Side-chain changes in a nanobody designed against ArsD

The target was ArsD, the arsenical resistance operon trans-acting repressor from Desulfocurvibacter africanus. The site combined the face of a helix, a neighboring strand with backbone available for hydrogen bonding, and the loops around them. The binder was a nanobody of 113 residues. None of the designs was made or tested, and all structures and effects on binding are predictions.

Target sequence: MPNVIIDLYIPHASCPCSPARNDPKADRFNTLLLDLKEQRPGLAYRVFALNTHFAMFKTNLQVAAVLRDEGHDALPLIFVEGELRFKGSYPVREELEAVLNERENTGRLGA

Starting nanobody sequence: QVQLQESGGGLVQPGGSLRLSCAASGTGSSLFSAGWYRQAPGKERELVASIGIFGRIKYAESVEGRFTISRDNVKNTLYLQMNSLKPEDTAMYYCRDELYGSWGQGTQVTVSS

Predicted structure:
């Protein structure tokens, strides 16, 4: 039962059928996501790639508007509980943790 | 709800091959970071193979060179091709969506004469 869902709209999910050149920044981000999920059991992620999930990019009106206005260079788009929090680059751990801590504090105050 | 359904297990002879499949369905289901795990009786569940969002693949040392993980992002399906099977590979095999955190029910693989 997830308490916080992060939606990631990324430009491309790599095909695992070929030995891809690993981007060290991308590998670190994947590791960060898994580390955070291990530390925060209520955390879950949904990932949408432009090359396989194009319809989702059209259906989400915020995503469609950002891409129309700024082009594909605006990716990745990262939403925390439906609110766009990061655009154009993958956040580092401290940035993502700050947003998660903010949501956790807001939820406690609202309880 | 993310649901995972494994299939393809069975009884095979040593040296044989099997191909496991894991179909993901439901809201938010995506196998962009996913893996196969196994658990033999009396042992802890262990990672067999995984694929990350950006295509990085990892294998347990005991299966490297014999097993191949792959995925089809369009069909939302994860695969494990298992070749040169050994009795030590006998276990219940589980699929996991690492990002959403869901597990399948498992499929039994038995390698025996």
């Amino acid at each position: 039962m997830p308490n916080v869902i992060i939606d990631l709209y990324i430009p491309h999910a790599s095909c695992p059928c070929s030995p891809a050149r690993n981007d060290p920044k991308a590998d670190r981000f994947n590791t960060l996501l898994l580390d955070l999920k291990e530390q925060r059991p209520g955390l879950a992620y949904r990932v949408f790639a432009l090359n396989t999930h194009f319809a989702m990019f059209k259906t989400n009106l915020q995503v469609a508007a950002v891409l129309r206005d700024e082009g594909h260079d605006a990716l990745p788009l990262i939403f925390v509980e439906g609110e766009l929090r990061f655009k154009g680059s993958y956040p580092v751990r401290e940035e993502l943790e700050a947003v998660l801590n903010e949501r956790e504090n807001t939820g406690r105050l609202g309880a | 709800q993310v649901q995972l359904q494994e299939s393809g297990g069975g009884l095979v002879q040593p040296g044989g091959s099997l191909r496991l499949s894991c179909a993901a369905s439901g809201t938010g289901s995506s196998l962009f970071s996913a893996g196969w795990y196994r658990q033999a009786p009396g042992k802890e569940r262990e990672l067999v193979a995984s694929i990350g969002i950006f295509g990085r693949i990892k294998y347990a040392e005991s299966v490297e060179g014999r097993f191949t993980i792959s995925r089809d992002n369009v069909k939302n399906t994860l695969y494990l091709q298992m070749n040169s099977l050994k009795p030590e590979d006998t276990a219940m095999y589980y699929c996991r969506d690492e990002l959403y955190g869901s597990w399948g029910q498992g499929t039994q693989v038995t390698v025996s004469s």

The starting design used all three binding loops. In CDR1, Phe32 lay against target Ala13, Val47, Ala49 and His53. In CDR2, Ile53 met target Asn30, Phe54 rested on target Ala26 and Tyr90, and Arg56 formed a salt bridge with target Asp27. In CDR3, Leu99 and Tyr100 contacted both the helix and the strand, while framework Arg71 reached target Ser14 and Pro16. Each mutant was built from and compared with the running best, initially this design.

The first mutant, S33L/R56N, was disfavored by the calculation. Binder Ser33 had only grazed target Asn30 and Leu34, whereas Arg56 had paired its positive charge with target Asp27. The mutant could not be placed confidently on the target. A short, neutral asparagine cannot keep that salt bridge, and leucine may have crowded the helix, but the two effects were not separated.

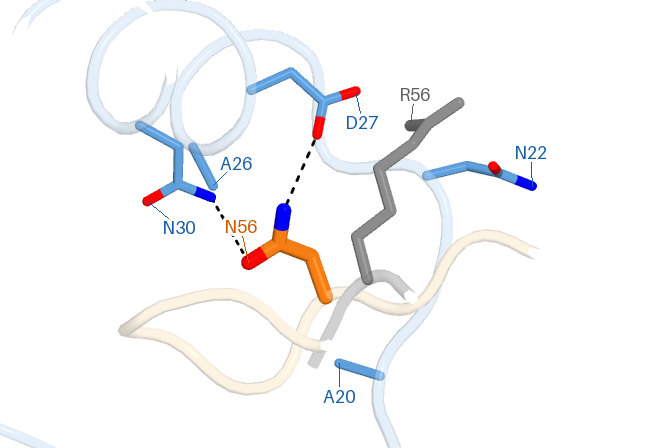
R56N is shown near target Ala26, Asp27 and Asn30, with the old side chain in gray, the new one in orange and target residues in blue. Throughout, dashed lines are the polar contacts of just the one model drawn; the text goes by what most predictions agree on, which may be fewer bonds.

S29N left the prediction essentially unchanged and was not kept. Ser29 in CDR1 had no consistent partner, and the slightly longer asparagine only brushed target His53. Exchanging one small polar group for another at the margin of the interface apparently added little.

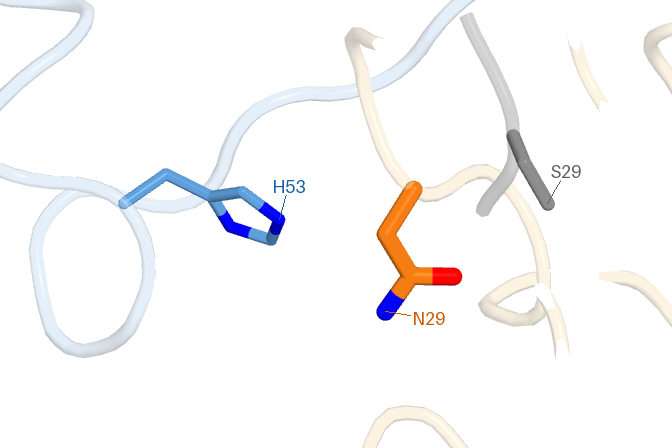
S29N is shown beside target His53.

The calculation strongly disfavored S33E/L99I. Binder Leu99 had nestled against target Leu33 and Tyr45 while forming a hydrogen bond between its backbone and that of Tyr45. No reliable binding arrangement emerged for the mutant. Isoleucine is also hydrophobic, but it branches closer to the backbone and may fit differently. Glutamate at binder position 33 would also put a charge near target Leu34, so either substitution could have been responsible.

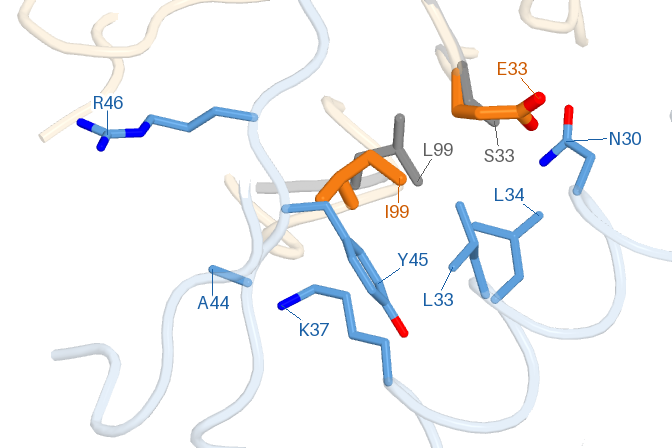
S33E/L99I is overlaid on the earlier pose, near target Asn30, Leu33, Leu34 and Tyr45.

I53E/L99V was also heavily disfavored, and its position on the target was uncertain. Binder Ile53 had leaned on target Asn30 and hydrogen-bonded to it through the backbone. Glutamate would bring a negative charge to a helix face that already carried target Asp27. Valine, shorter than leucine, might also have failed to reach both target Leu33 and Tyr45.

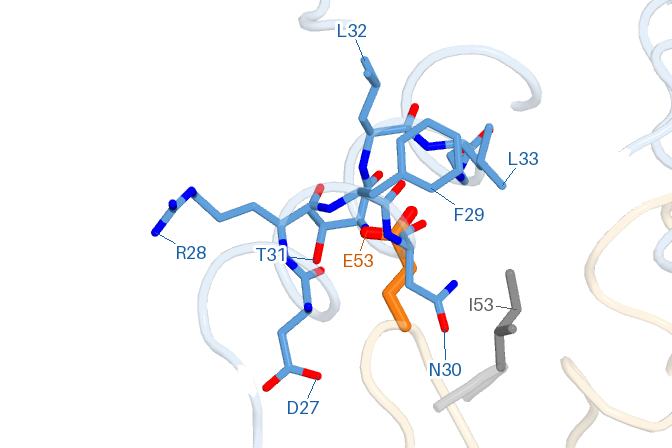
I53E is overlaid on the earlier pose, along target residues Asp27 to Leu34.

The single substitution G52D was disfavored. Gly52 in CDR2 had made only glancing contact with target Asn30, and the aspartate mutant gave no dependable model of the complex. A residue with little contact can still matter: glycine may have supplied room or backbone freedom that a charged side chain took away.

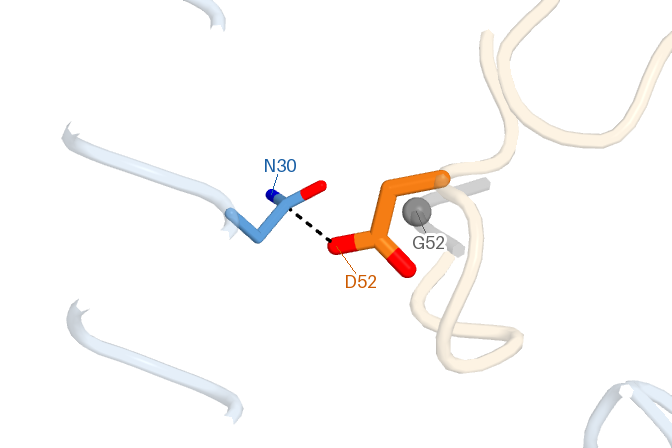
G52D is shown next to target Asn30.

F54E/L99Q was disfavored by a wide margin. It replaced two hydrophobic contacts, the binder's Phe54 ring on target Ala26 and Tyr90 and its Leu99 on target Leu33 and Tyr45, and left no well-defined pose. Glutamate and glutamine are costly to remove from water without polar partners, which could explain the result, although the share of each is unknown.

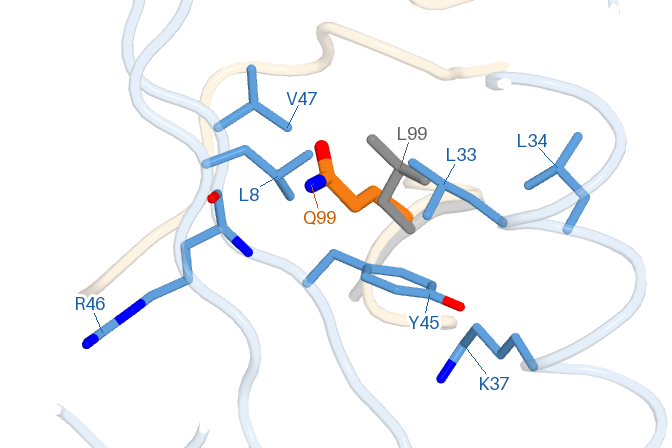
L99Q is superimposed on the earlier pose, among target Leu33, Leu34, Tyr45 and Val47.

For R56Y/L99D, the calculation was strongly unfavorable and yielded no trustworthy placement. Tyrosine could not reproduce the charge pairing of binder Arg56 with target Asp27. Aspartate put a short, charged group where leucine had met target Leu33 and Tyr45. Both losses plausibly contributed, and the starting design remained the running best.

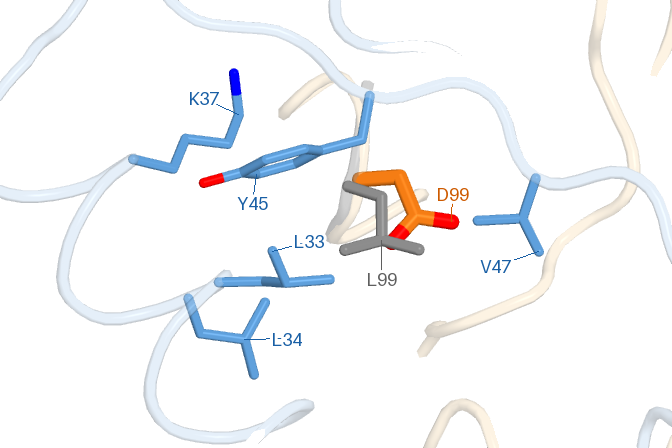
L99D is overlaid on the earlier pose, near target Leu33, Lys37 and Tyr45.

G28W/S29N was favored by the calculation and became the running best. Binder Gly28 had scarcely reached target Arg46, but tryptophan laid its broad ring against both Arg46 and Phe48. Binder Asn29 now paired its backbone with that of target Val47, rested against target His53 and made a backbone hydrogen bond to it. Elsewhere, binder Tyr100 gained contact with target Pro2, and Phe32 lost contact with target His53. Since S29N alone had changed little, tryptophan probably drove the gain, perhaps by drawing CDR1 onto the strand. Whether it needed the asparagine was not established.

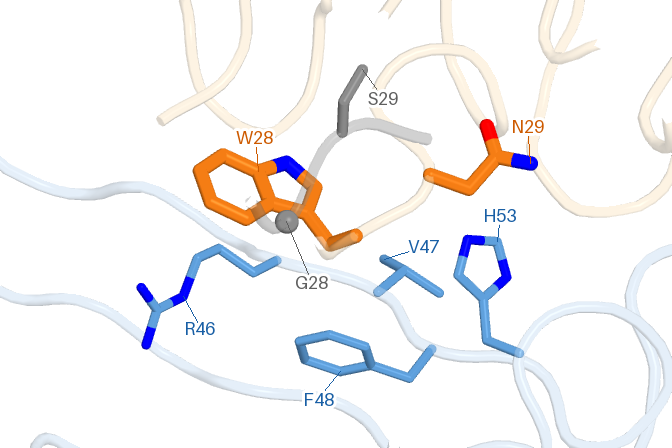
G28W/S29N is shown with target Arg46, Val47, Phe48 and His53, with the old binder overlaid on the new pose.

The next mutant, W28S/N29S, was disfavored. Binder Ser28 still touched target Phe48 but no longer covered Arg46, and Ser29 lost the hydrogen bonds to target Val47 and His53. Contacts gained by binder Phe32 with target His53 and by binder Ile57 with target Pro16 did not compensate. This fitted the idea that a large ring helped seat the loop, and Trp28 and Asn29 stayed.

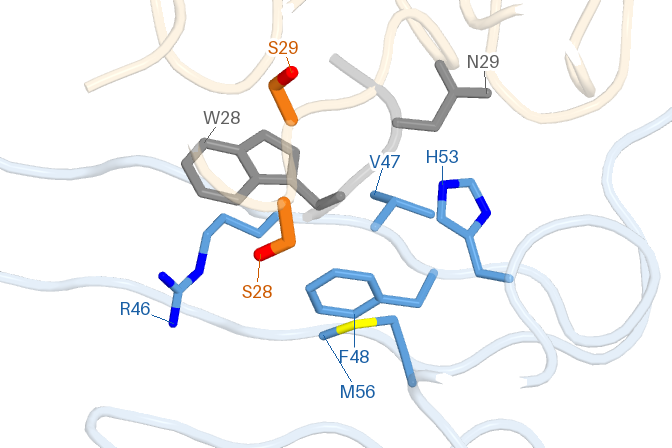
W28S/N29S is shown against target Arg46, Val47, Phe48 and His53.

The calculation heavily disfavored N29H/L99Y and found no convincing pose for it. Histidine might have disturbed the fit that binder Asn29 had against target Val47 and His53. Tyrosine might have been too bulky for the space leucine occupied beside target Leu33 and Tyr45. The paired change could not distinguish these explanations.

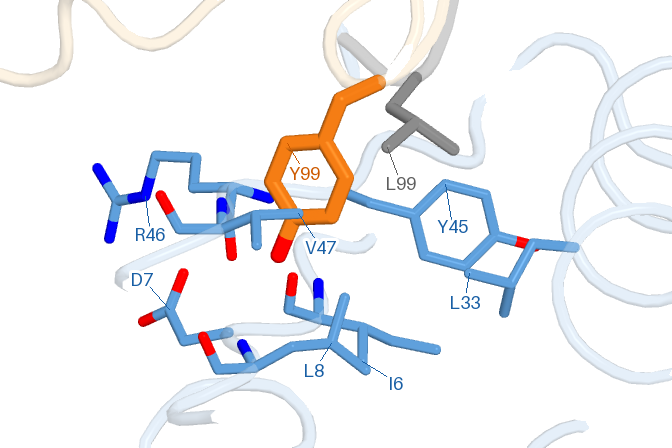
L99Y is superimposed on the earlier pose, near target Leu8, Leu33, Tyr45 and Val47.

L99S on its own was strongly disfavored, with no reliable complex predicted. Serine retains the backbone groups that bonded to target Tyr45, but lacks the hydrocarbon bulk that lay against that residue and target Leu33. This isolated the importance of the leucine side chain and suggested that its packing held the backbone pairing in place.

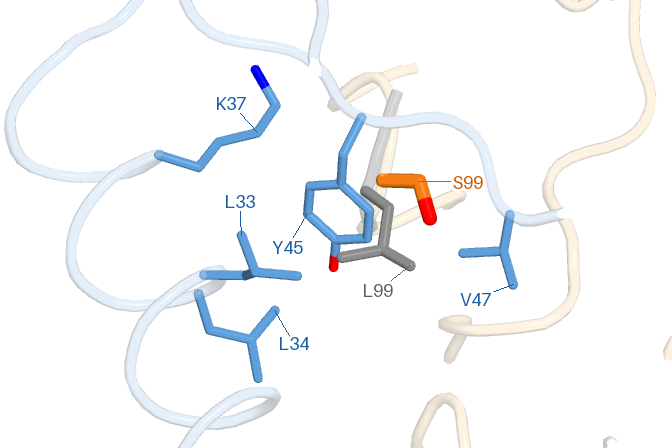
L99S is shown among target Leu33, Leu34, Lys37, Tyr45 and Val47.

The calculation favored S30N/F32A, and both substitutions were carried forward. Binder position 30 had no persistent target contact as either serine or asparagine. Binder Phe32 had touched target Ala13, Val47 and Ala49, whereas alanine kept only Val47. In exchange, the backbone of binder Trp28 gained a hydrogen bond to target His53, and Asn29 settled against target Val47. Removing the ring may have let CDR1 sit closer, though an effect of the new asparagine on loop shape could not be excluded.

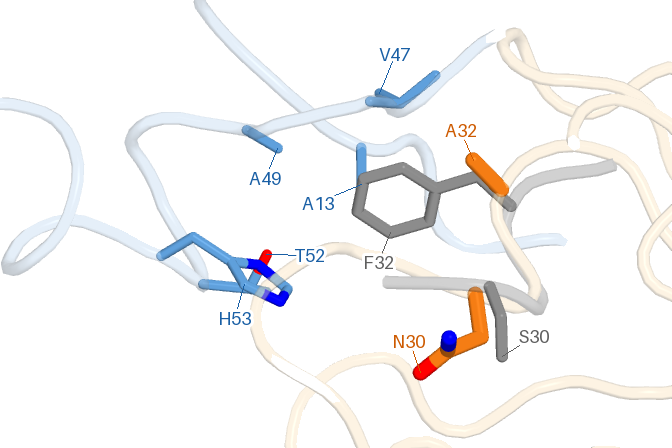
S30N/F32A is shown with target Ala13, Val47, Ala49 and His53.

F54W was sharply disfavored. The binder's phenylalanine had fitted against target Ala26 and Tyr90, but the tryptophan mutant could not be positioned with confidence. Aromatic character was evidently not enough, and the larger double ring may have kept CDR2 from approaching the helix.

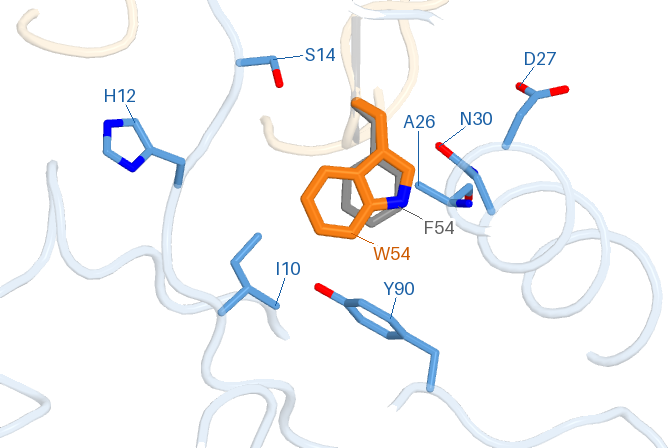
F54W is overlaid on the earlier pose, near target Ser14, Ala26, Asp27 and Tyr90.

F54G was favored and became the running best. The ring contacts with target Ala26 and Tyr90 disappeared, and the Gly54 backbone instead hydrogen-bonded to target Asp27 and to the backbone of target Asp23. Binder Ile53 and Gly55 also gained backbone hydrogen bonds to Asp27, and Ile53 took over the packing against Ala26. The salt bridge from binder Arg56 was lost, as was the packing of Asn29 on target Val47. Glycine's size and flexibility probably let the loop gather its backbone around the aspartate, outweighing those losses.

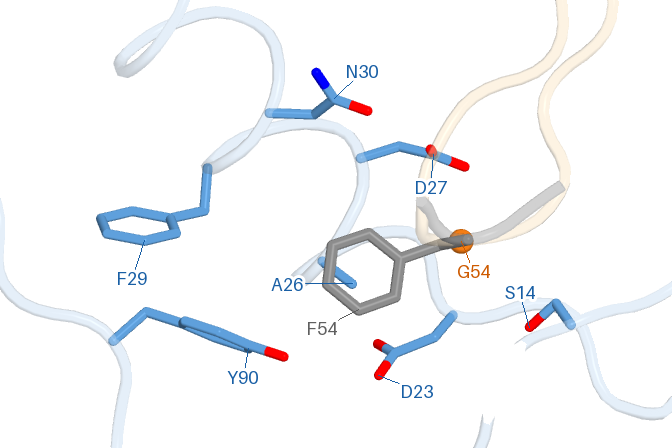
F54G is shown with target Asp23, Ala26, Asp27 and Tyr90.

I51T/G55T came out strongly disfavored, without a settled binding arrangement. Binder Ile51 had rested on target Pro16, and Gly55 had offered its backbone to target Asp27. Threonine would reduce the hydrophobic surface at the first position and restrict the backbone at the second. Either could have unseated CDR2.

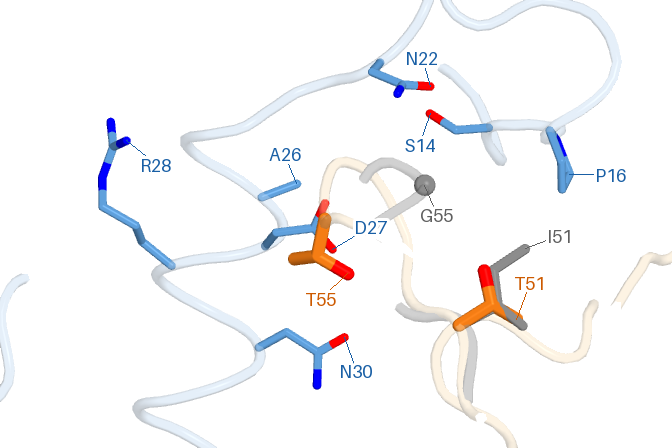
I51T/G55T is superimposed on the earlier pose, near target Pro16, Ala26 and Asp27.

The calculation also strongly disfavored T27A/G54S. Binder Thr27 had only skimmed target Phe48, His53 and Met56, while Gly54 had bonded to target Asp23 and Asp27. The mutant had no dependable pose to inspect. Serine may have disrupted the glycine-based turn without restoring the packing that phenylalanine once supplied, but a contribution from T27A remained possible.

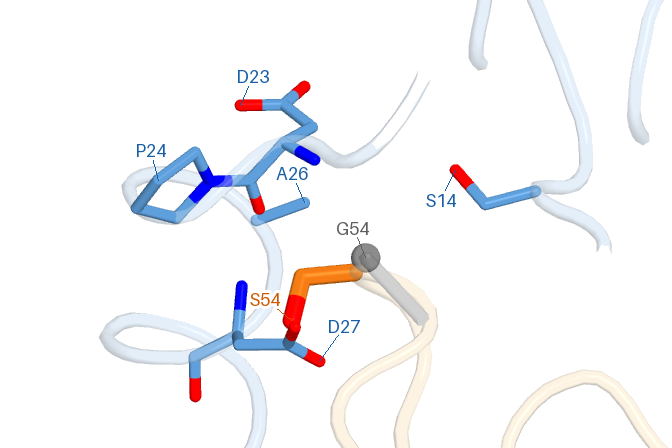
G54S is overlaid on the earlier pose, beside target Asp23, Ala26 and Asp27.

L99D, made alone, was disfavored by a large margin and gave no credible placement. In the running best, binder Leu99 lay against target Leu33, Leu34 and Tyr45 and paired with the Tyr45 backbone. Burying a carboxylate among those side chains would be expected to weaken binding, even with target Lys37 nearby.

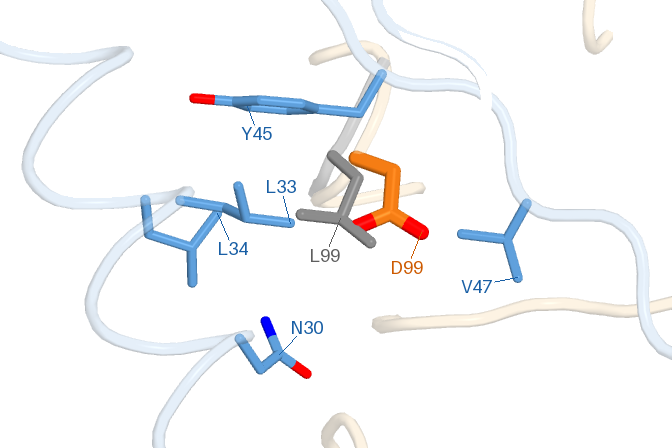
L99D is superimposed on the earlier pose, among target Leu33, Leu34, Tyr45 and Val47.

The best design overall carried G28W/S29N/S30N/F32A/F54G. The calculation strongly favored it over the starting nanobody and predicted its interface with confidence.

Final nanobody sequence: QVQLQESGGGLVQPGGSLRLSCAASGTWNNLASAGWYRQAPGKERELVASIGIGGRIKYAESVEGRFTISRDNVKNTLYLQMNSLKPEDTAMYYCRDELYGSWGQGTQVTVSS

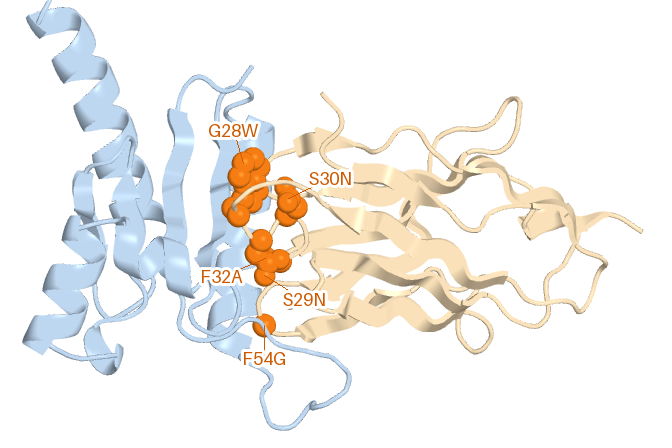
The whole final complex is shown with the target in pale blue, the binder in pale orange and side chains that differ from the start as orange spheres.

Against this target, the predictions favored a binder that combined a few well-fitted hydrophobic side chains with backbone hydrogen bonding. The clearest requirement was leucine at binder position 99, against target Leu33, Leu34 and Tyr45. Serine and aspartate there were each strongly disfavored, as was every double mutant that replaced it. Beside it, binder Tyr100 lay along target Pro2, Ala44 and Arg46, and framework Arg71 and Asn73 bonded to the target backbone around Ser14, although none of these binder residues was varied.

In CDR1, the predictions favored a large aromatic residue at position 28 over target Arg46 and Phe48, together with Asn29 along target Val47 and His53. A small residue at binder position 32 was favored in combination with S30N. In CDR2, they favored glycine at 54 in a loop that also kept Gly52, Gly55 and hydrophobic Ile51 and Ile53, and that met target Asp27 with its backbone, without needing a salt bridge. They argued against polar residues at binder position 99, aspartate at 52 and tryptophan at 54, and, less certainly, against adding even small side chains to the glycines at 54 and 55.